Side-chain substitutions in a nanobody directed at a HicB-like antitoxin

The target was a HicB-like antitoxin domain-containing protein from Bacillota, modelled with the sequence: MVVTYPAIFYKDKDSERFVVVFPDLDNGATQGDNETDAYSMAQDFIGTWLYEYYIDKKEFPKSSNIKDLKIEEDEYSDIKSSFKSLVGIDIDDYVKKMDKSIVKKTLTIPSYLNEMGLKTGLNFSKILQDGLKRELNID

The starting binder was a nanobody of 116 residues: EVQLVESGGGLVQAGGSLRLFCAASGFTVSDDIIAWLRQAPGKRREWVALITSSGRAFYADSVKDRFTISRDNAKNTVSLQMNSLKPEDTAIYFCARRVPFRGYLWGQGTQVTVSS

Backbone model:
Amino acid sequence: MVVTYPAIFYKDKDSERFVVVFPDLDNGATQGDNETDAYSMAQDFIGTWLYEYYIDKKEFPKSSNIKDLKIEEDEYSDIKSSFKSLVGIDIDDYVKKMDKSIVKKTLTIPSYLNEMGLKTGLNFSKILQDGLKRELNID
Amino acid sequence: EVQLVESGGGLVQAGGSLRLFCAASGFTVSDDIIAWLRQAPGKRREWVALITSSGRAFYADSVKDRFTISRDNAKNTVSLQMNSLKPEDTAIYFCARRVPFRGYLWGQGTQVTVSS
């Protein structure tokens, strides 16, 4: 499913960087080193913002009409090089890719299990993952 | 290697002020966006403020005009000045660096409690 949000791309006066602002996402912002990188970072921003909405099956924030966004002057931005654009992602693909990321967990186990596991060369992370998948009824 | 350590949390009365600090190691704070997020008991984590590489600050509507984010490049730290605190500001506050496809790299958090 493709989702889109209008954004303001503010060009930095003193670099090739852009700051990307999403009014519909609580005025949240990201940045990129150049125009292309800023678009990529903007896509990632939408994905991370919507992740919990997607997982919790909550309604996504409403998307405004791009013509209602106003580029505002500030001391950091070259307004003549700044612009508005729609930014879109496939949220299903983003969540699938994000779910493959690895999270580090610090846990405690009885010392005898730790010693036996190390001695026999067990992969603790894989065992934990397999156990969680069984308890959650997923592959 | 890459680490973020929050400090400065505590108990404060409503209307009071508190300053949080985020010490970074393993990277330079001015190379990326650095953000403050918070999580109250039983609620989802929400963003609070962020500072860009150029030093431009952005704020969530709930904290705008009360909170100020700033950066000290010499100390490699980001700070959050919190004024006019309200009980609804009670949360664990996290300093975070944005990581593509992982959301944010977090510190351990610092507890802020605002009593009425």

The site combined target strands, carrying Val19, Val21 and Asn27 to Gln31, with a helical surface that included Ser40, Met41, Asp44, Thr48 and Glu52. In the starting model, the binder's CDR1 and CDR2 loops lay against the strands, CDR3 met the helical surface, and framework residues added further contacts. Residues are numbered sequentially along each chain, not by an antibody scheme.

All structures and binding effects described here were computed, not measured. Each mutant was compared with the template, meaning the best design up to that point, from which it was made.

1. I33N on the binder sharply lowered predicted binding relative to the starting template. Ile33, in CDR1, had rested against target Thr30 and Gln31, whereas the asparagine mutant could not be placed reliably on the target. Its contacts were therefore unknown, but exchanging a branched hydrocarbon for a polar amide plausibly removed useful packing against the strand. Ile33 was retained.

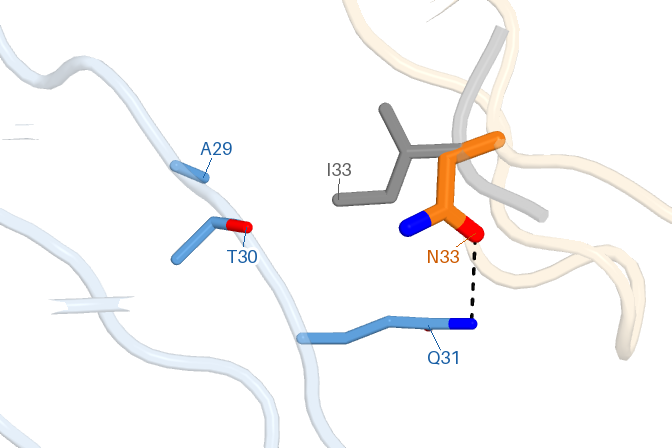
The I33N swap is shown beside target Ala29, Thr30 and Gln31, with the old side chain in gray, the new one in orange and target residues in blue. The close-ups each come from a single predicted structure, whose polar contacts are dashed; some don't hold up in repeat predictions, and the text doesn't count them.

2. The expected effect of S54L on affinity was detrimental. Ser54, in CDR2, had only grazed target Asp12 and Tyr76, and the leucine settled against Asp12. Binder Ser53 exchanged its packing against target Arg17 for a hydrogen bond, and binder Arg44 lost its salt bridge to target Glu52. Covering a carboxylate with an aliphatic group may have cost more in hydration than it returned in packing. The swap was discarded.

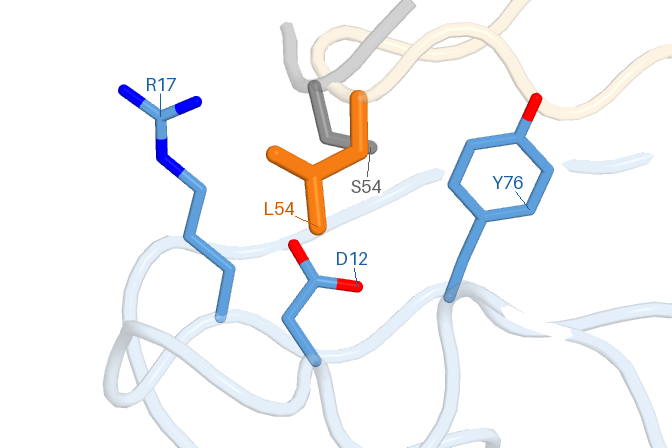
The S54L swap is shown with target Asp12, Arg17 and Tyr76.

3. T52N yielded a binder predicted to grip the target less firmly than the template did. Thr52, in CDR2, had lain against target Val19. Asparagine gave up that contact for a hydrogen bond to target Gln31, while binder Ser54 gained one to target Asp12. These polar interactions, which compete with water, apparently did not compensate for the lost nonpolar contact, and the template was unchanged.

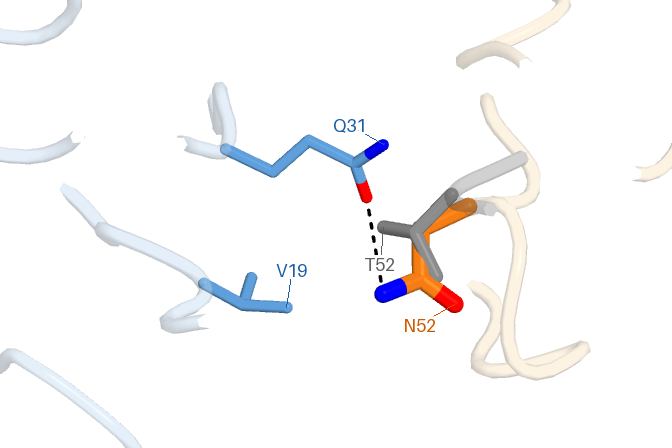
The T52N swap is shown with target Val19 and Gln31.

4. With T52Q, computed binding fell far below that of the template. The threonine that had touched target Val19 was gone, and no dependable model of the complex emerged. A long, flexible amide may have been a poor neighbour for the valine, although there were no new contacts against which to check this reading. The mutant was set aside.

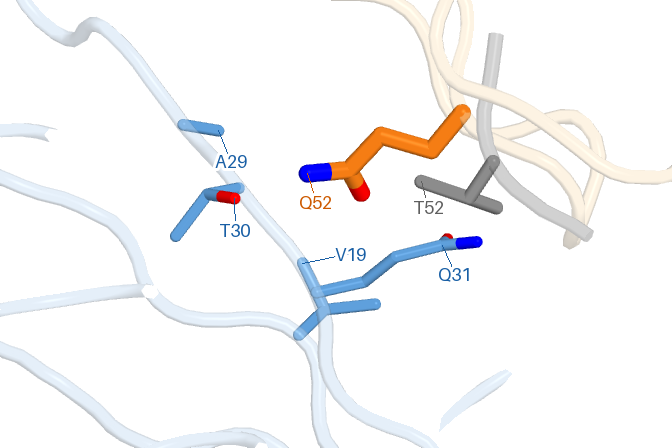
The T52Q swap is shown with target Val19, Ala29, Thr30 and Gln31.

5. The predicted effect of T52L on affinity was beneficial. Leucine preserved the contact with target Val19 and extended to Gln31. Elsewhere, binder Phe101 came to rest on target Ser40 and Met41, and binder Ser53 traded packing for a hydrogen bond with target Arg17. The salt bridge from binder Arg44 to target Glu52 was lost, as was the contact of binder Arg56 with target Tyr10. The larger nonpolar side chain probably filled the space over the strands more completely. This mutant became the template.

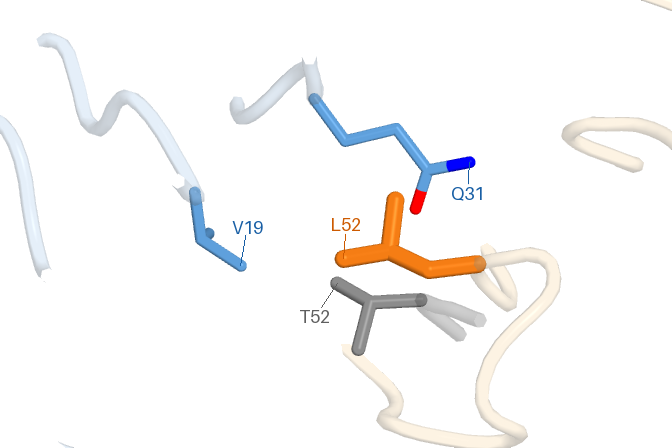
The T52L swap is shown with target Val19 and Gln31.

6. P100Y gave a binder expected to hold the target much less firmly than the new template. Pro100, in CDR3, had sat against target Met41, and with tyrosine no credible bound arrangement was found. Proline is compact and restricts the backbone, so the swap may have both crowded the interface and loosened the loop. It was not kept.

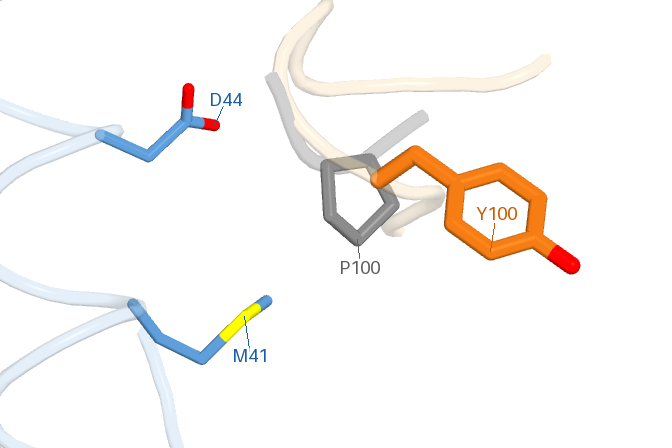
The P100Y swap is shown with target Met41 and Asp44.

7. P100I on the binder greatly reduced predicted binding. Again the complex was too uncertain to show what replaced the contact between proline and target Met41. Since isoleucine is chemically a good partner for methionine, the result suggested that hydrophobicity alone was insufficient and that the shape or rigidity of proline mattered. The template still carried only T52L.

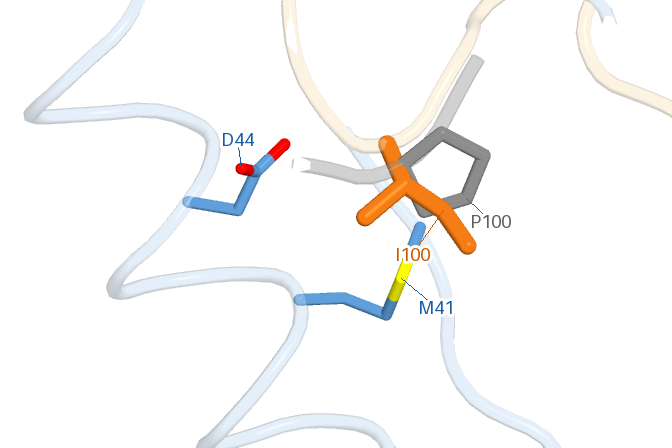
The P100I swap is shown with target Met41 and Asp44.

8. The modelled effect of S54F on affinity was favorable. In this template, Ser54 had merely brushed target Arg17 and Gln31, whereas phenylalanine lay against both and against Val19. Binder Arg45 gained a salt bridge to target Glu52, although binder Ser53 lost its hydrogen bond to target Arg17 and binder Phe58 left target Val21. Unlike the earlier leucine, which had met target Asp12, the ring joined the patch already occupied by binder Leu52. Its flat face probably suited the valine and the planar ends of the arginine and glutamine. T52L+S54F became the template.

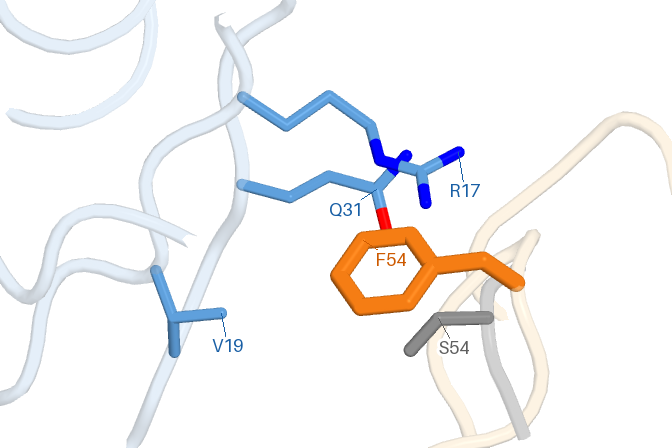
The S54F swap is shown with target Arg17, Val19 and Gln31.

9. P100Y, made on this template, yielded a binder with a far weaker predicted grip. Where proline had touched only target Met41, tyrosine also reached Ser40 and Asp44. The adjacent binder Phe101 moved from target Ser40 and Met41 to Tyr94. In the framework, Arg45 lost its salt bridge to target Glu52 and Arg44 met target Lys58. The tyrosine thus seemed to gain its contacts at its neighbour's expense, consistent with a role for proline in shaping the loop. The swap was rejected.

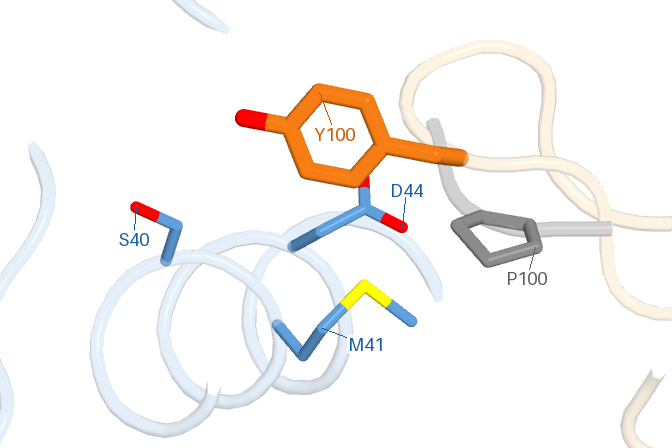
The P100Y swap is shown with target Ser40, Met41 and Asp44.

10. With L52V, predicted binding dropped steeply relative to the template. Leu52 had spanned target Val19, Thr30 and Gln31, but valine reached only Val19. Binder Phe54 lost target Gln31 and met Asp12, binder Phe101 lost target Ser40, and the salt bridge of binder Arg45 disappeared, though binder Phe58 regained target Val21. Nonpolar character was apparently not enough without the reach of leucine, which was retained.

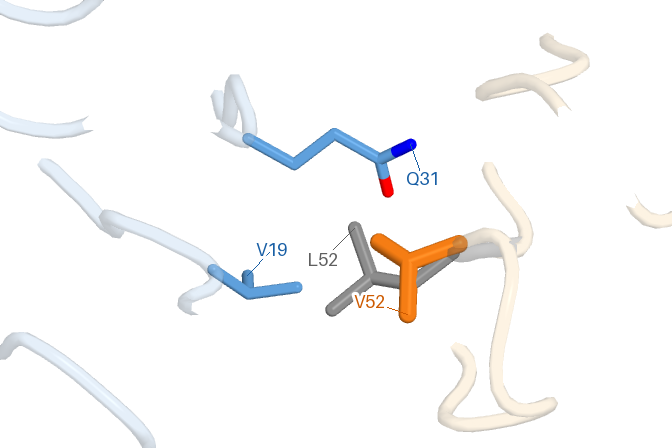
The L52V swap is shown with target Val19 and Gln31, with the old binder superimposed on the new pose.

11. The expected effect of S53L on affinity was strongly detrimental. Ser53, in CDR2, had formed hydrogen bonds to target Gln31 through both its backbone and its side chain, and leucine kept only the backbone bond. At target Glu52, the salt bridge from binder Arg45 gave way to packing by binder Arg44. The small hydroxyl probably helped fasten the loop to the strand, a role that a hydrocarbon could not fill. Serine stayed in the template.

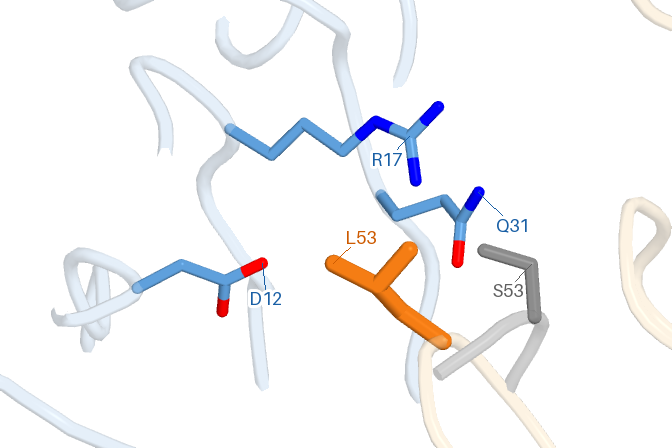
The S53L swap is shown with target Asp12, Arg17 and Gln31, with the old binder superimposed on the new pose.

12. F101M produced a binder computed to grip less firmly than the template. Phe101, in CDR3, had covered target Ser40, Met41 and Asp44. Methionine preserved the backbone hydrogen bond to Asp44 but lay against target Tyr94 and Lys97 instead, and binder Arg45 again lost its salt bridge. A flexible chain presumably covered this helical surface less well than a broad, rigid ring. The swap was not carried forward.

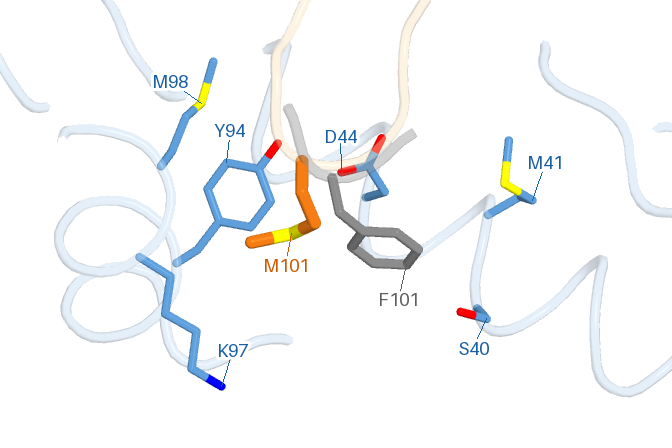
The F101M swap is shown with target Ser40, Met41, Asp44, Tyr94, Lys97 and Met98.

13. R98K on the binder raised predicted binding above that of the template. Arg98, in CDR3, had formed a salt bridge with target Asp44, hydrogen-bonded to its backbone, and pressed against Asp44 and Phe45. Lysine kept the salt bridge and exchanged the other contacts for packing and a hydrogen bond with target Thr48. Its smaller charged end may have fitted more easily between Asp44 and Thr48, which lie one helical turn apart. The template became T52L+S54F+R98K.

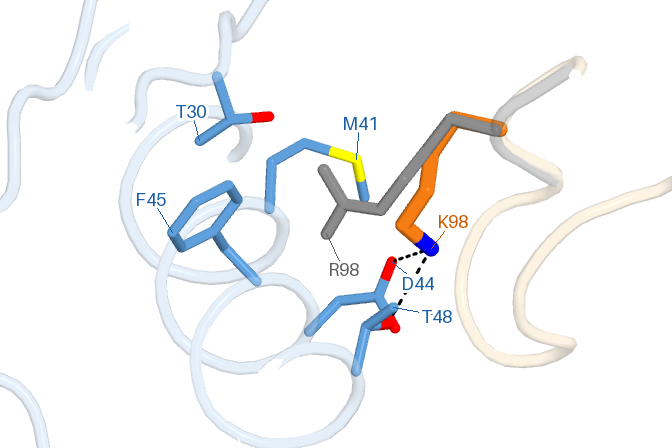
The R98K swap is shown with target Thr30, Met41, Asp44, Phe45 and Thr48.

14. The computed effect of P100Y on affinity, now alongside Lys98, was severely detrimental. Tyrosine maintained the contact that proline had made with target Met41 and added a hydrogen bond to target Thr30, while binder Arg44 gained one to target Tyr53. These contacts did not explain the decline, and the loss of backbone restraint remained only a possible cause. Proline was kept.

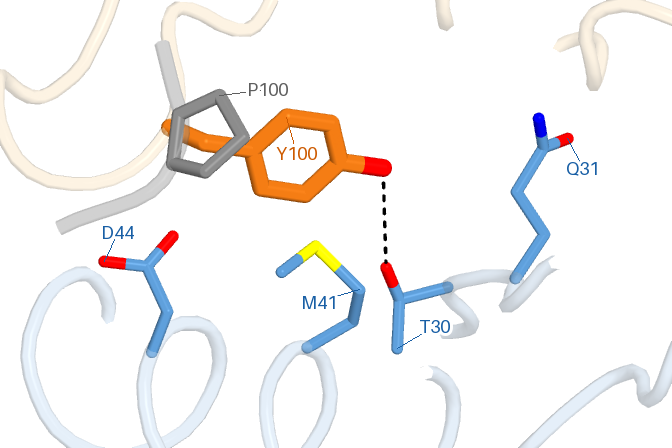
The P100Y swap is shown with target Thr30, Gln31, Met41 and Asp44.

15. L52T, a return to the starting residue, yielded a binder predicted to hold the target far less firmly than the template. Leucine had been seated against target Val19, Thr30 and Gln31, whereas threonine scarcely reached Val19 and Gln31. Binder Phe101 also lost target Ser40. New contacts from binder Arg44, Arg56 and Phe58 to target Glu52, Ser77 and Val21, respectively, apparently could not compensate. As with valine, a short side chain seemed to leave the strands poorly covered, and the swap was discarded.

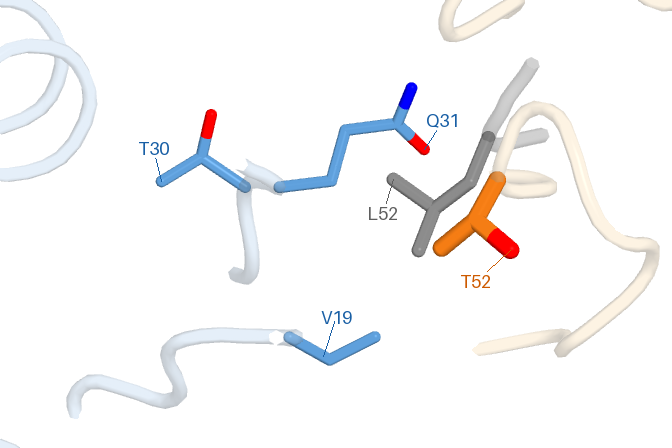
The L52T swap is shown with target Val19, Thr30 and Gln31.

The best design overall was T52L+S54F+R98K, which had a confidently modelled interface and was predicted to bind far better than the starting nanobody. Its sequence was: EVQLVESGGGLVQAGGSLRLFCAASGFTVSDDIIAWLRQAPGKRREWVALILSFGRAFYADSVKDRFTISRDNAKNTVSLQMNSLKPEDTAIYFCARKVPFRGYLWGQGTQVTVSS

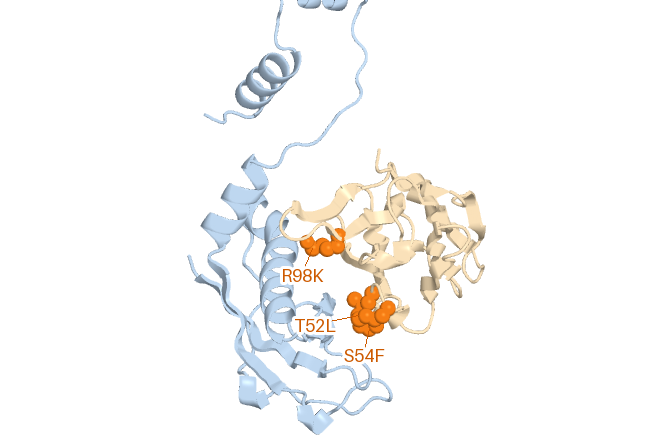
The whole final complex is shown with the target in pale blue, the binder in pale orange and the side chains that differ from the start as orange spheres.

On the target's strands, the predictions favored close nonpolar coverage of Val19, Thr30 and Gln31. The binder supplied this through isoleucine at 33, leucine at 52 and an aromatic ring at 54 that also reached target Arg17, with serine at 53 hydrogen-bonding to Gln31. On the helical surface, they favored lysine over arginine at binder position 98, linking target Asp44 and Thr48, together with proline at 100 and phenylalanine at 101 around target Met41. Binder Trp47, Phe58 and Tyr104 added packing, and binder Arg44 and Arg56 paired with target Asp56 and Asp74, but none of these positions was varied.

The predictions disfavored amides at binder positions 33 and 52, short branched side chains at 52, leucine at 53 or 54, methionine at 101, and tyrosine or isoleucine in place of Pro100. Extra hydrogen bonds did not by themselves improve predicted binding. The models instead preferred a binder that filled the surface around target Val19 and Gln31 while keeping a positive charge, a proline and an aromatic ring against the helix bearing target Asp44.